User: How does a nanobody grip a surface that mixes greasy side chains with charged ones and exposed backbone? The target is the UPF0235 protein Lisr_2582 from Legionellales.

Target sequence: MSSQADNDWYKILTDGIELFLYIKPGSKKNEIIGLHAGKLKIKVNSPPQEGKANKVLIKFLSSKCNIPRSRFILRKGENSRIKTLFIHCEPRQIFSALKKDLLNL

Starting nanobody: QVQLVESGGGLVQAGGTLKLSCAASGSIGSNYRLAWYRQAPGKQRELVASIISESNIAYADSVKGRFTISKDNAENTLYLRMNSLKPEDTAVYYCKAADLFGGPEDDYWGQGTQVTVSS

Model: It has to cover the hydrophobic parts while giving the polar groups partners. Initially, the binder's CDR2 lies against the target's Y10–I12 strand, while CDR3 meets a helix bearing R92, F95, K99 and L102. Numbering is sequential along each chain, not by an antibody scheme. All structures and binding outcomes here are predictions from a modeled interface, not measurements. Each trial is compared with the parent, the best design so far.

User: Could G103W, in CDR3, boost binding?

Model: No, it is predicted to reduce binding. The binder's G103 only grazes target R92, and with tryptophan the complex cannot be placed reliably. The large ring may not suit this part of the loop.

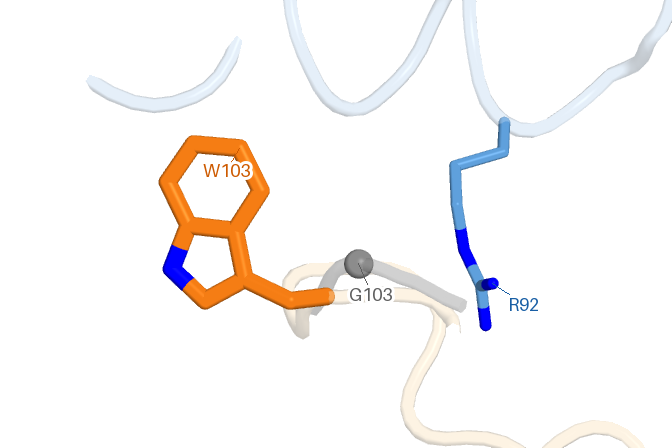
G103W beside target R92, with the old side chain gray, the new one orange and target residues blue. The close-ups each come from a single predicted structure, whose polar contacts are dashed; a bond that most other predictions lack is treated as absent in the text.

User: What is the expected affinity change for N56W with A58W, in CDR2?

Model: A decrease. Binder N56 hydrogen-bonds to the backbone of target Y10 and I12 and rests against K11, while binder A58 touches target L13. The variant has no dependable binding mode. Tryptophan cannot reproduce asparagine's amide pairing, though either mutation could be responsible.

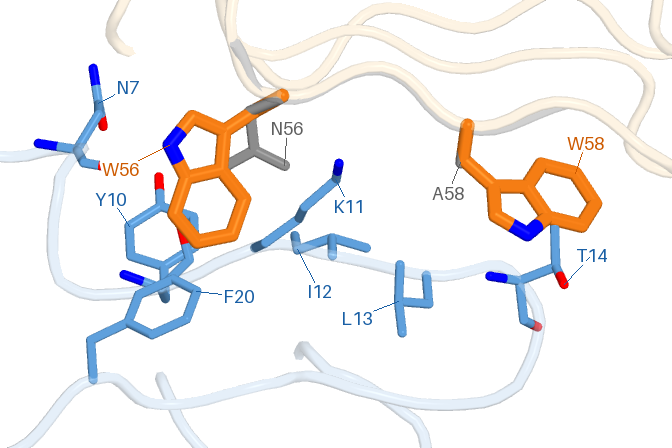
N56W and A58W overlaid on the parent's pose, near target Y10–T14.

User: Is F101L with D107L an upgrade?

Model: No, a predicted downgrade. In CDR3, F101 lies against target F95, K99 and L102, and D107 forms a salt bridge with target R92. Shrinking the ring and removing the charge together leave the docking uncertain.

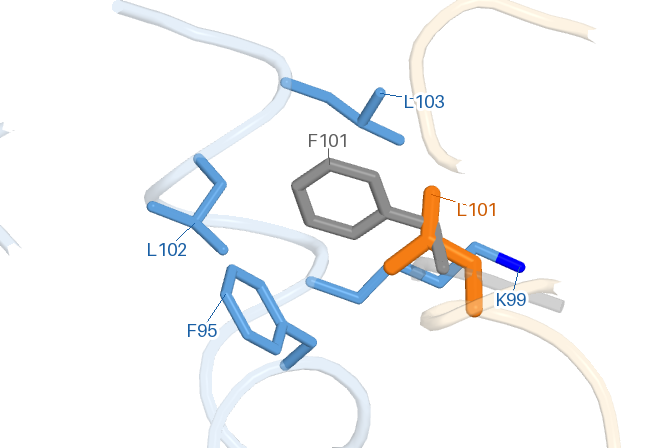
F101L with target F95, K99, L102 and L103.

User: Could R33K, in CDR1, help?

Model: No, binding is expected to weaken. Binder R33 leans on target I12, and the lysine variant finds no convincing placement. The charge is conserved, and the contacts do not explain the loss.

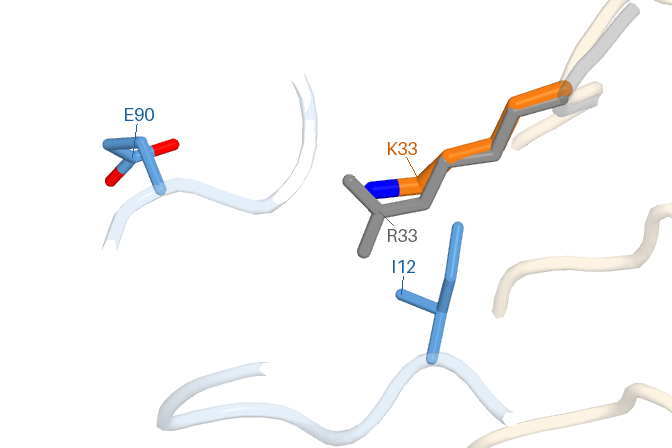
R33K near target I12 and E90.

User: What change is expected from I52E with P104L?

Model: Lower predicted affinity. Binder I52 covers target Y10 and I12, while P104 just brushes target R92. No trustworthy complex emerges. A carboxylate on that hydrophobic patch is plausibly costly, but losing proline's rigidity could also matter.

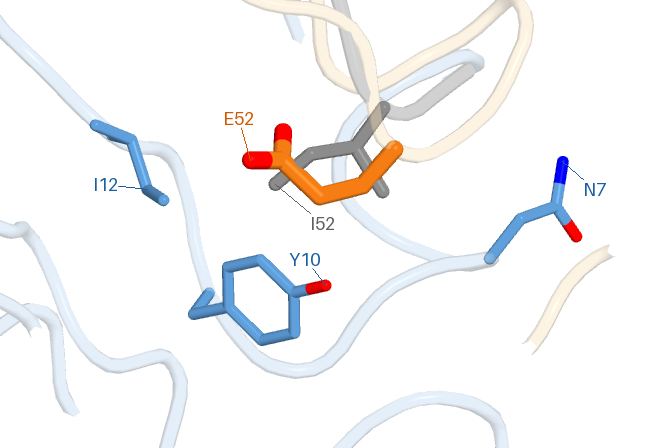
I52E with target N7, Y10 and I12.

User: Is N31G with G103S an upgrade?

Model: No, it is a sideways move in the predictions, so the parent stays. Binder position 31, in CDR1, makes no lasting contact either way, and serine skims target R92 as glycine does. Binder P104 settles against R92, without evident benefit.

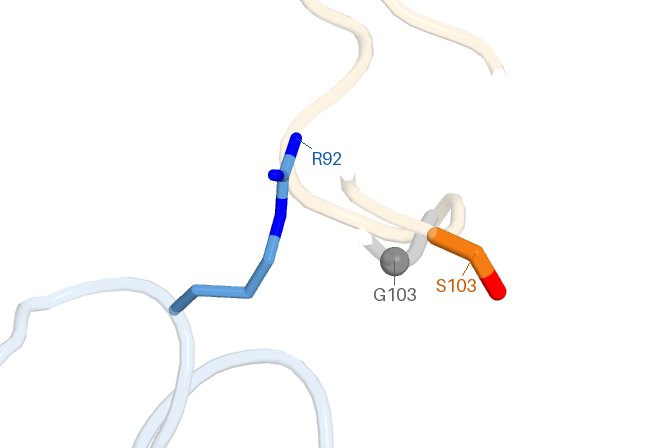
G103S beside target R92.

User: Could R33Q strengthen binding?

Model: Yes, the predicted gain is large, and this becomes the parent. Glutamine has less contact with target I12 than arginine does, but binder I52 now reaches target N7, and the backbone of binder F101 hydrogen-bonds to target K99. Since lysine fares poorly here, a shorter, neutral side chain may be what lets the neighboring loops settle.

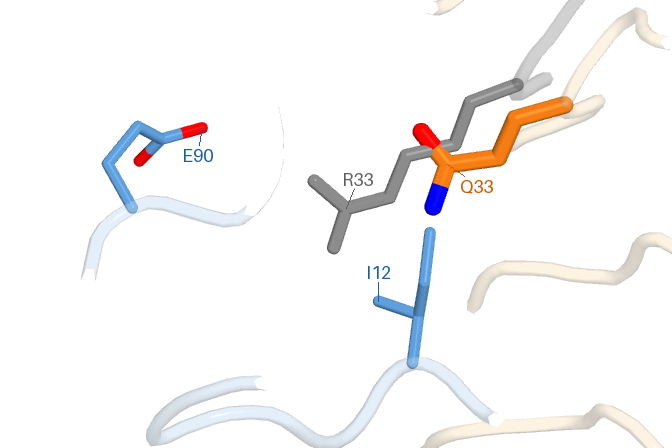
R33Q near target I12 and E90.

User: What is the expected effect of S53D, in CDR2?

Model: A steep drop in predicted affinity. Aspartate turns a glancing contact with target N7 into a hydrogen bond, and binder Q33 and N56 gain packing. However, binder I52 leaves N7, L100 leaves target Y10, and D99 loses its backbone bond to target R92. The new bond seems to come at the price of a shifted interface.

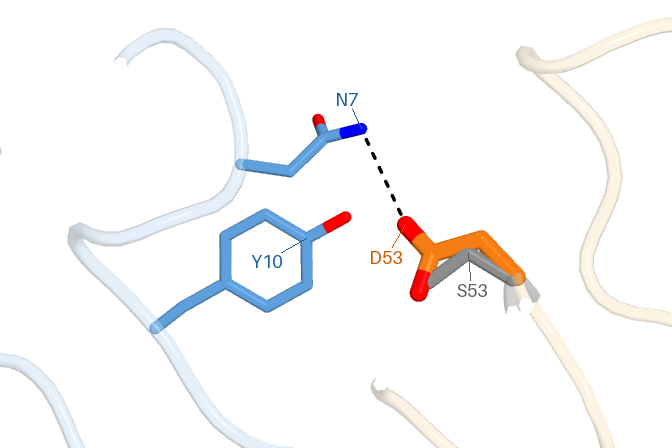
S53D with target N7 and Y10, the parent overlaid on the variant's pose.

User: Does I52L with L100E improve on the parent?

Model: No, it is a major predicted downgrade, with no credible docking. Binder I52 contacts target N7, Y10 and I12, and L100 nestles among target Y10, I12 and F95. Burying a charge there is the likelier problem, although the reshaped side chain at 52 may contribute.

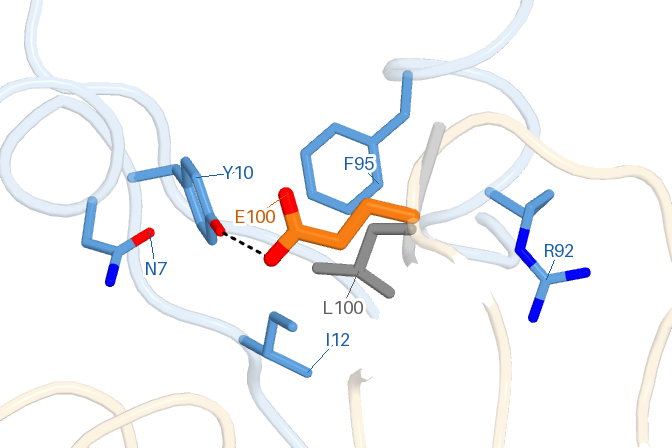
L100E among target N7, Y10, I12, R92 and F95.

User: Could L100F with F101L boost binding?

Model: No, predicted binding falls sharply. Binder L100 sits between the target's strand and helix, while F101 spans target F95, K99, L102 and L103. Swapping them preserves composition yet leaves the pose unresolved, suggesting that shape matters as well as hydrophobicity.

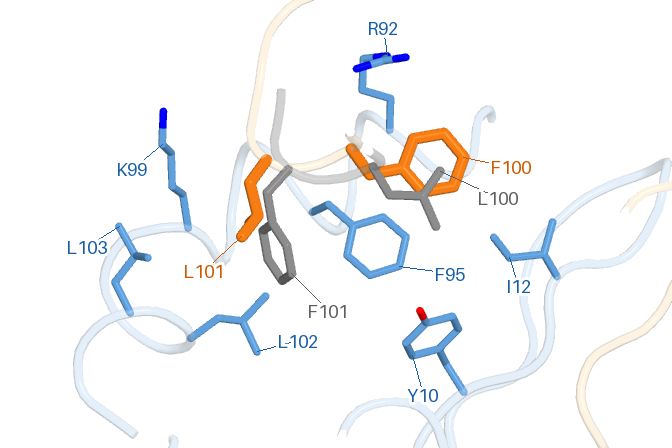
L100F and F101L with target Y10, I12, R92, F95, K99, L102 and L103.

User: What should L100Y alone do to affinity?

Model: It is predicted to lower it. Tyrosine keeps target I12 and F95 and adds R92, but gives up Y10. Binder I52 and N56 lose their packing and backbone bond, respectively, to I12. New contacts from binder Q33 to I12 and S53 to target D8 do not compensate. The ring probably displaces CDR2 from the strand.

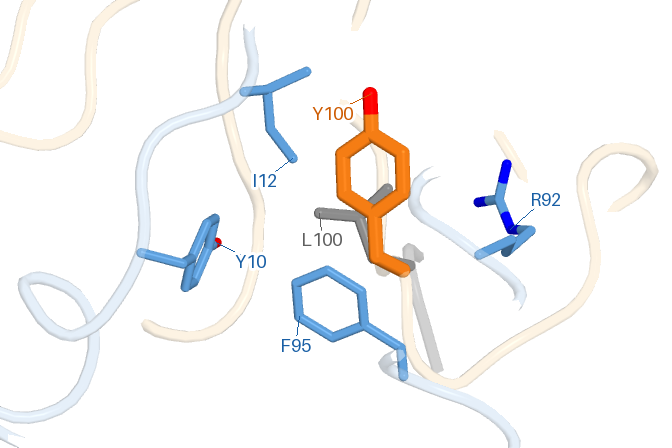
L100Y among target Y10, I12, R92 and F95.

User: Is G103S alone an upgrade on this parent?

Model: Yes, a predicted upgrade, and it is carried forward. Serine still only grazes target R92. The gains appear in CDR1, where S30 hydrogen-bonds to target D6 and N31 to target Y10. Serine may restrain CDR3 and so adjust the whole approach. Its earlier trial had R33 and lacked N31, either of which could account for the difference.

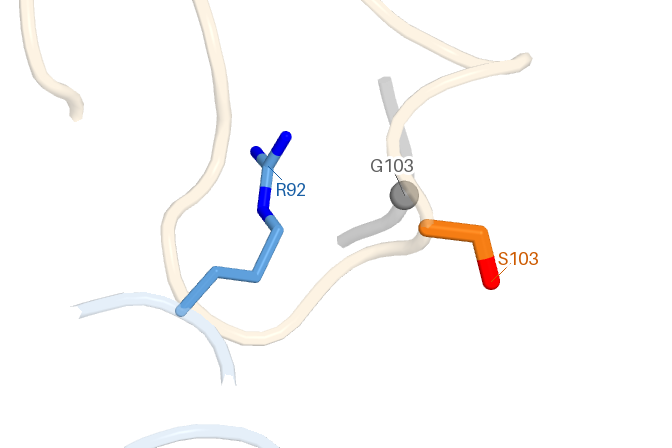
G103S next to target R92.

User: Could S55D with P104Y tighten binding?

Model: No, looser binding is predicted. Binder position 55 remains marginal to target K11, so aspartate gains no salt bridge, and tyrosine lies against target R92 as proline does. Binder A58 picks up target L13, but N31 loses its bond to target Y10, which may explain the decline.

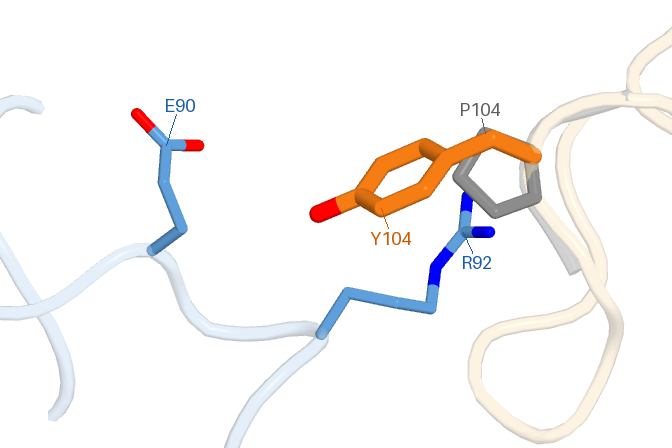
P104Y near target E90 and R92.

User: What change is expected for I52V with G102S?

Model: An increase in predicted affinity, making this the parent. Valine keeps target N7 and Y10 while releasing I12. Binder S102 retains glycine's backbone bond to target R92, and the backbones of binder L100 and S103 now bond to it too. CDR3 appears to cradle the arginine better, though neither mutation can be credited alone.

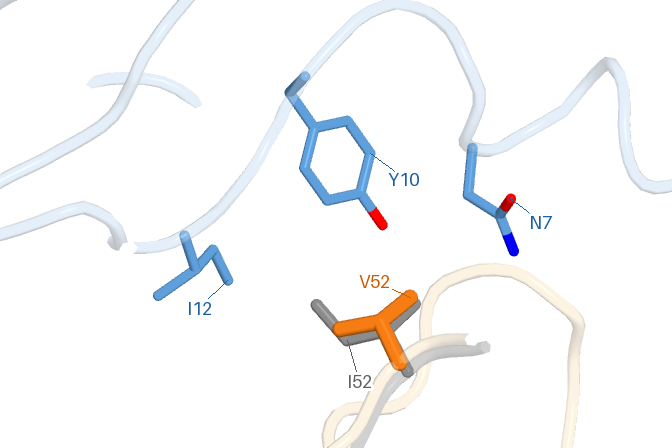
I52V with target N7, Y10 and I12.

User: Is N31H with S103W an upgrade?

Model: No, a severe downgrade is predicted. Histidine trades binder N31's hydrogen bond to target Y10 for faint contacts with target D6, N7 and L103. Binder S30 shifts its packing from D6 to target S3. Tryptophan keeps the backbone bond to target R92, so the visible damage is in CDR1, but either mutation could cause it.

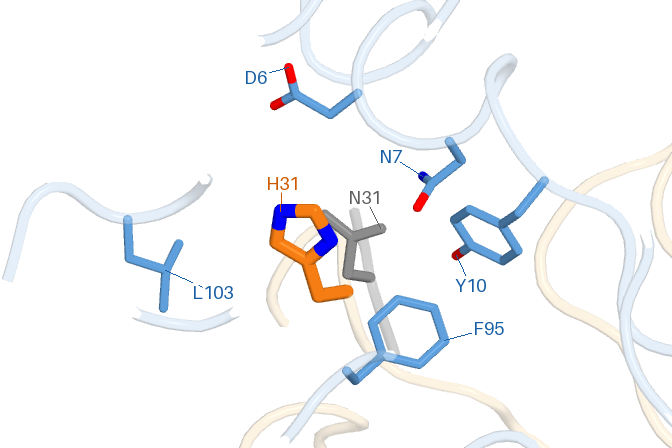
N31H near target D6, N7, Y10, F95 and L103.

User: Could G29Y with L100F boost binding?

Model: No, binding is expected to be much weaker. Binder position 29 makes no stable contact before or after. Phenylalanine at 100 holds target I12 and F95 but loses Y10, as tyrosine does, along with the backbone bond to target R92. Binder S30 and N31 also lose target D6 and Y10, perhaps through either mutation.

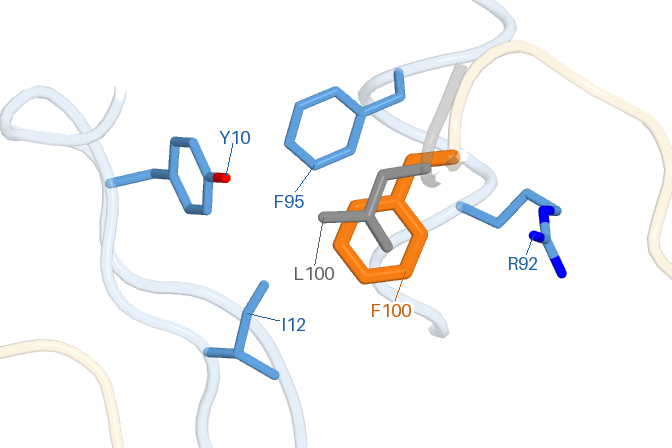
L100F among target Y10, I12, R92 and F95.

User: What is the expected affinity change for N31I with N56W?

Model: A large decrease. Both binder asparagines hydrogen-bond to the target's strand, N31 to Y10 and N56 to the backbone of Y10 and I12. With both amides gone, no reliable complex is modeled, probably because bulk cannot replace those directional bonds.

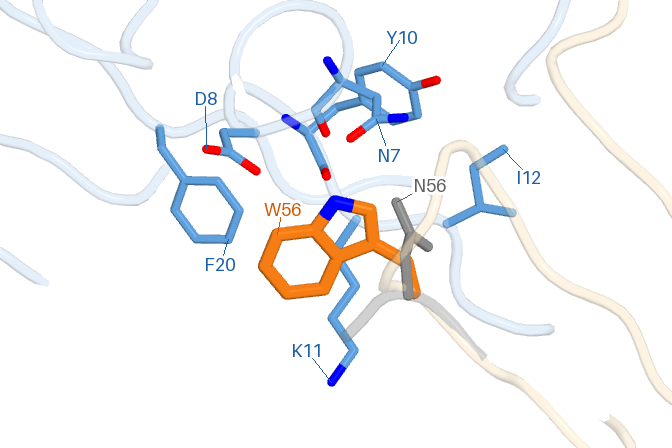
N56W overlaid on the parent's pose, near target N7, D8, Y10, K11, I12 and F20.

User: Which design comes out best?

Model: The one carrying R33Q, I52V, G102S and G103S. It has a confidently modeled interface and is predicted to bind far better than the starting nanobody.

Final sequence: QVQLVESGGGLVQAGGTLKLSCAASGSIGSNYQLAWYRQAPGKQRELVASIVSESNIAYADSVKGRFTISKDNAENTLYLRMNSLKPEDTAVYYCKAADLFSSPEDDYWGQGTQVTVSS

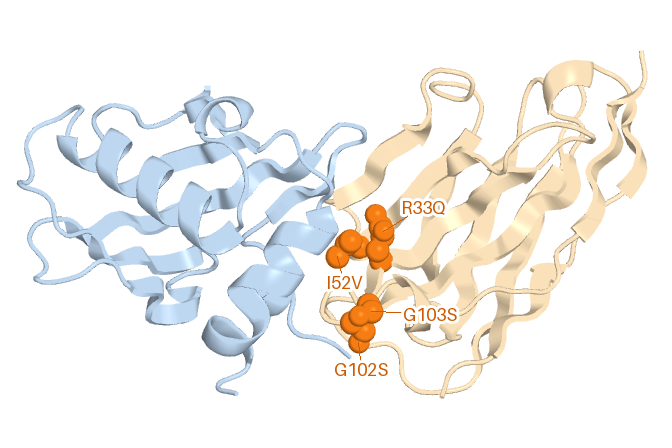
The final complex, with the target pale blue, the binder pale orange and side chains differing from the start as orange spheres.

User: So what does this target want from a binder?

Model: The predictions favor a hydrophobic center of matching shape: leucine at binder position 100 against target Y10, I12 and F95, phenylalanine at 101 along the helix, and a compact branched residue at 52. Around it, they favor binder N56 pairing with the strand's backbone, S30 and N31 bonding to target D6 and Y10, and neutral glutamine at 33. Target R92 is held by CDR3 backbone bonds, with small serines at 102 and 103, and by a salt bridge from binder D107, although binder K96 leaves a like charge nearby.

They disfavor positive charge at binder position 33, aspartate at 53 and aromatic rings at 100. On the weaker evidence of paired mutations, they also argue against acids in the hydrophobic center and against replacing the bonding asparagines. Tryptophan fares poorly in every design that introduces it.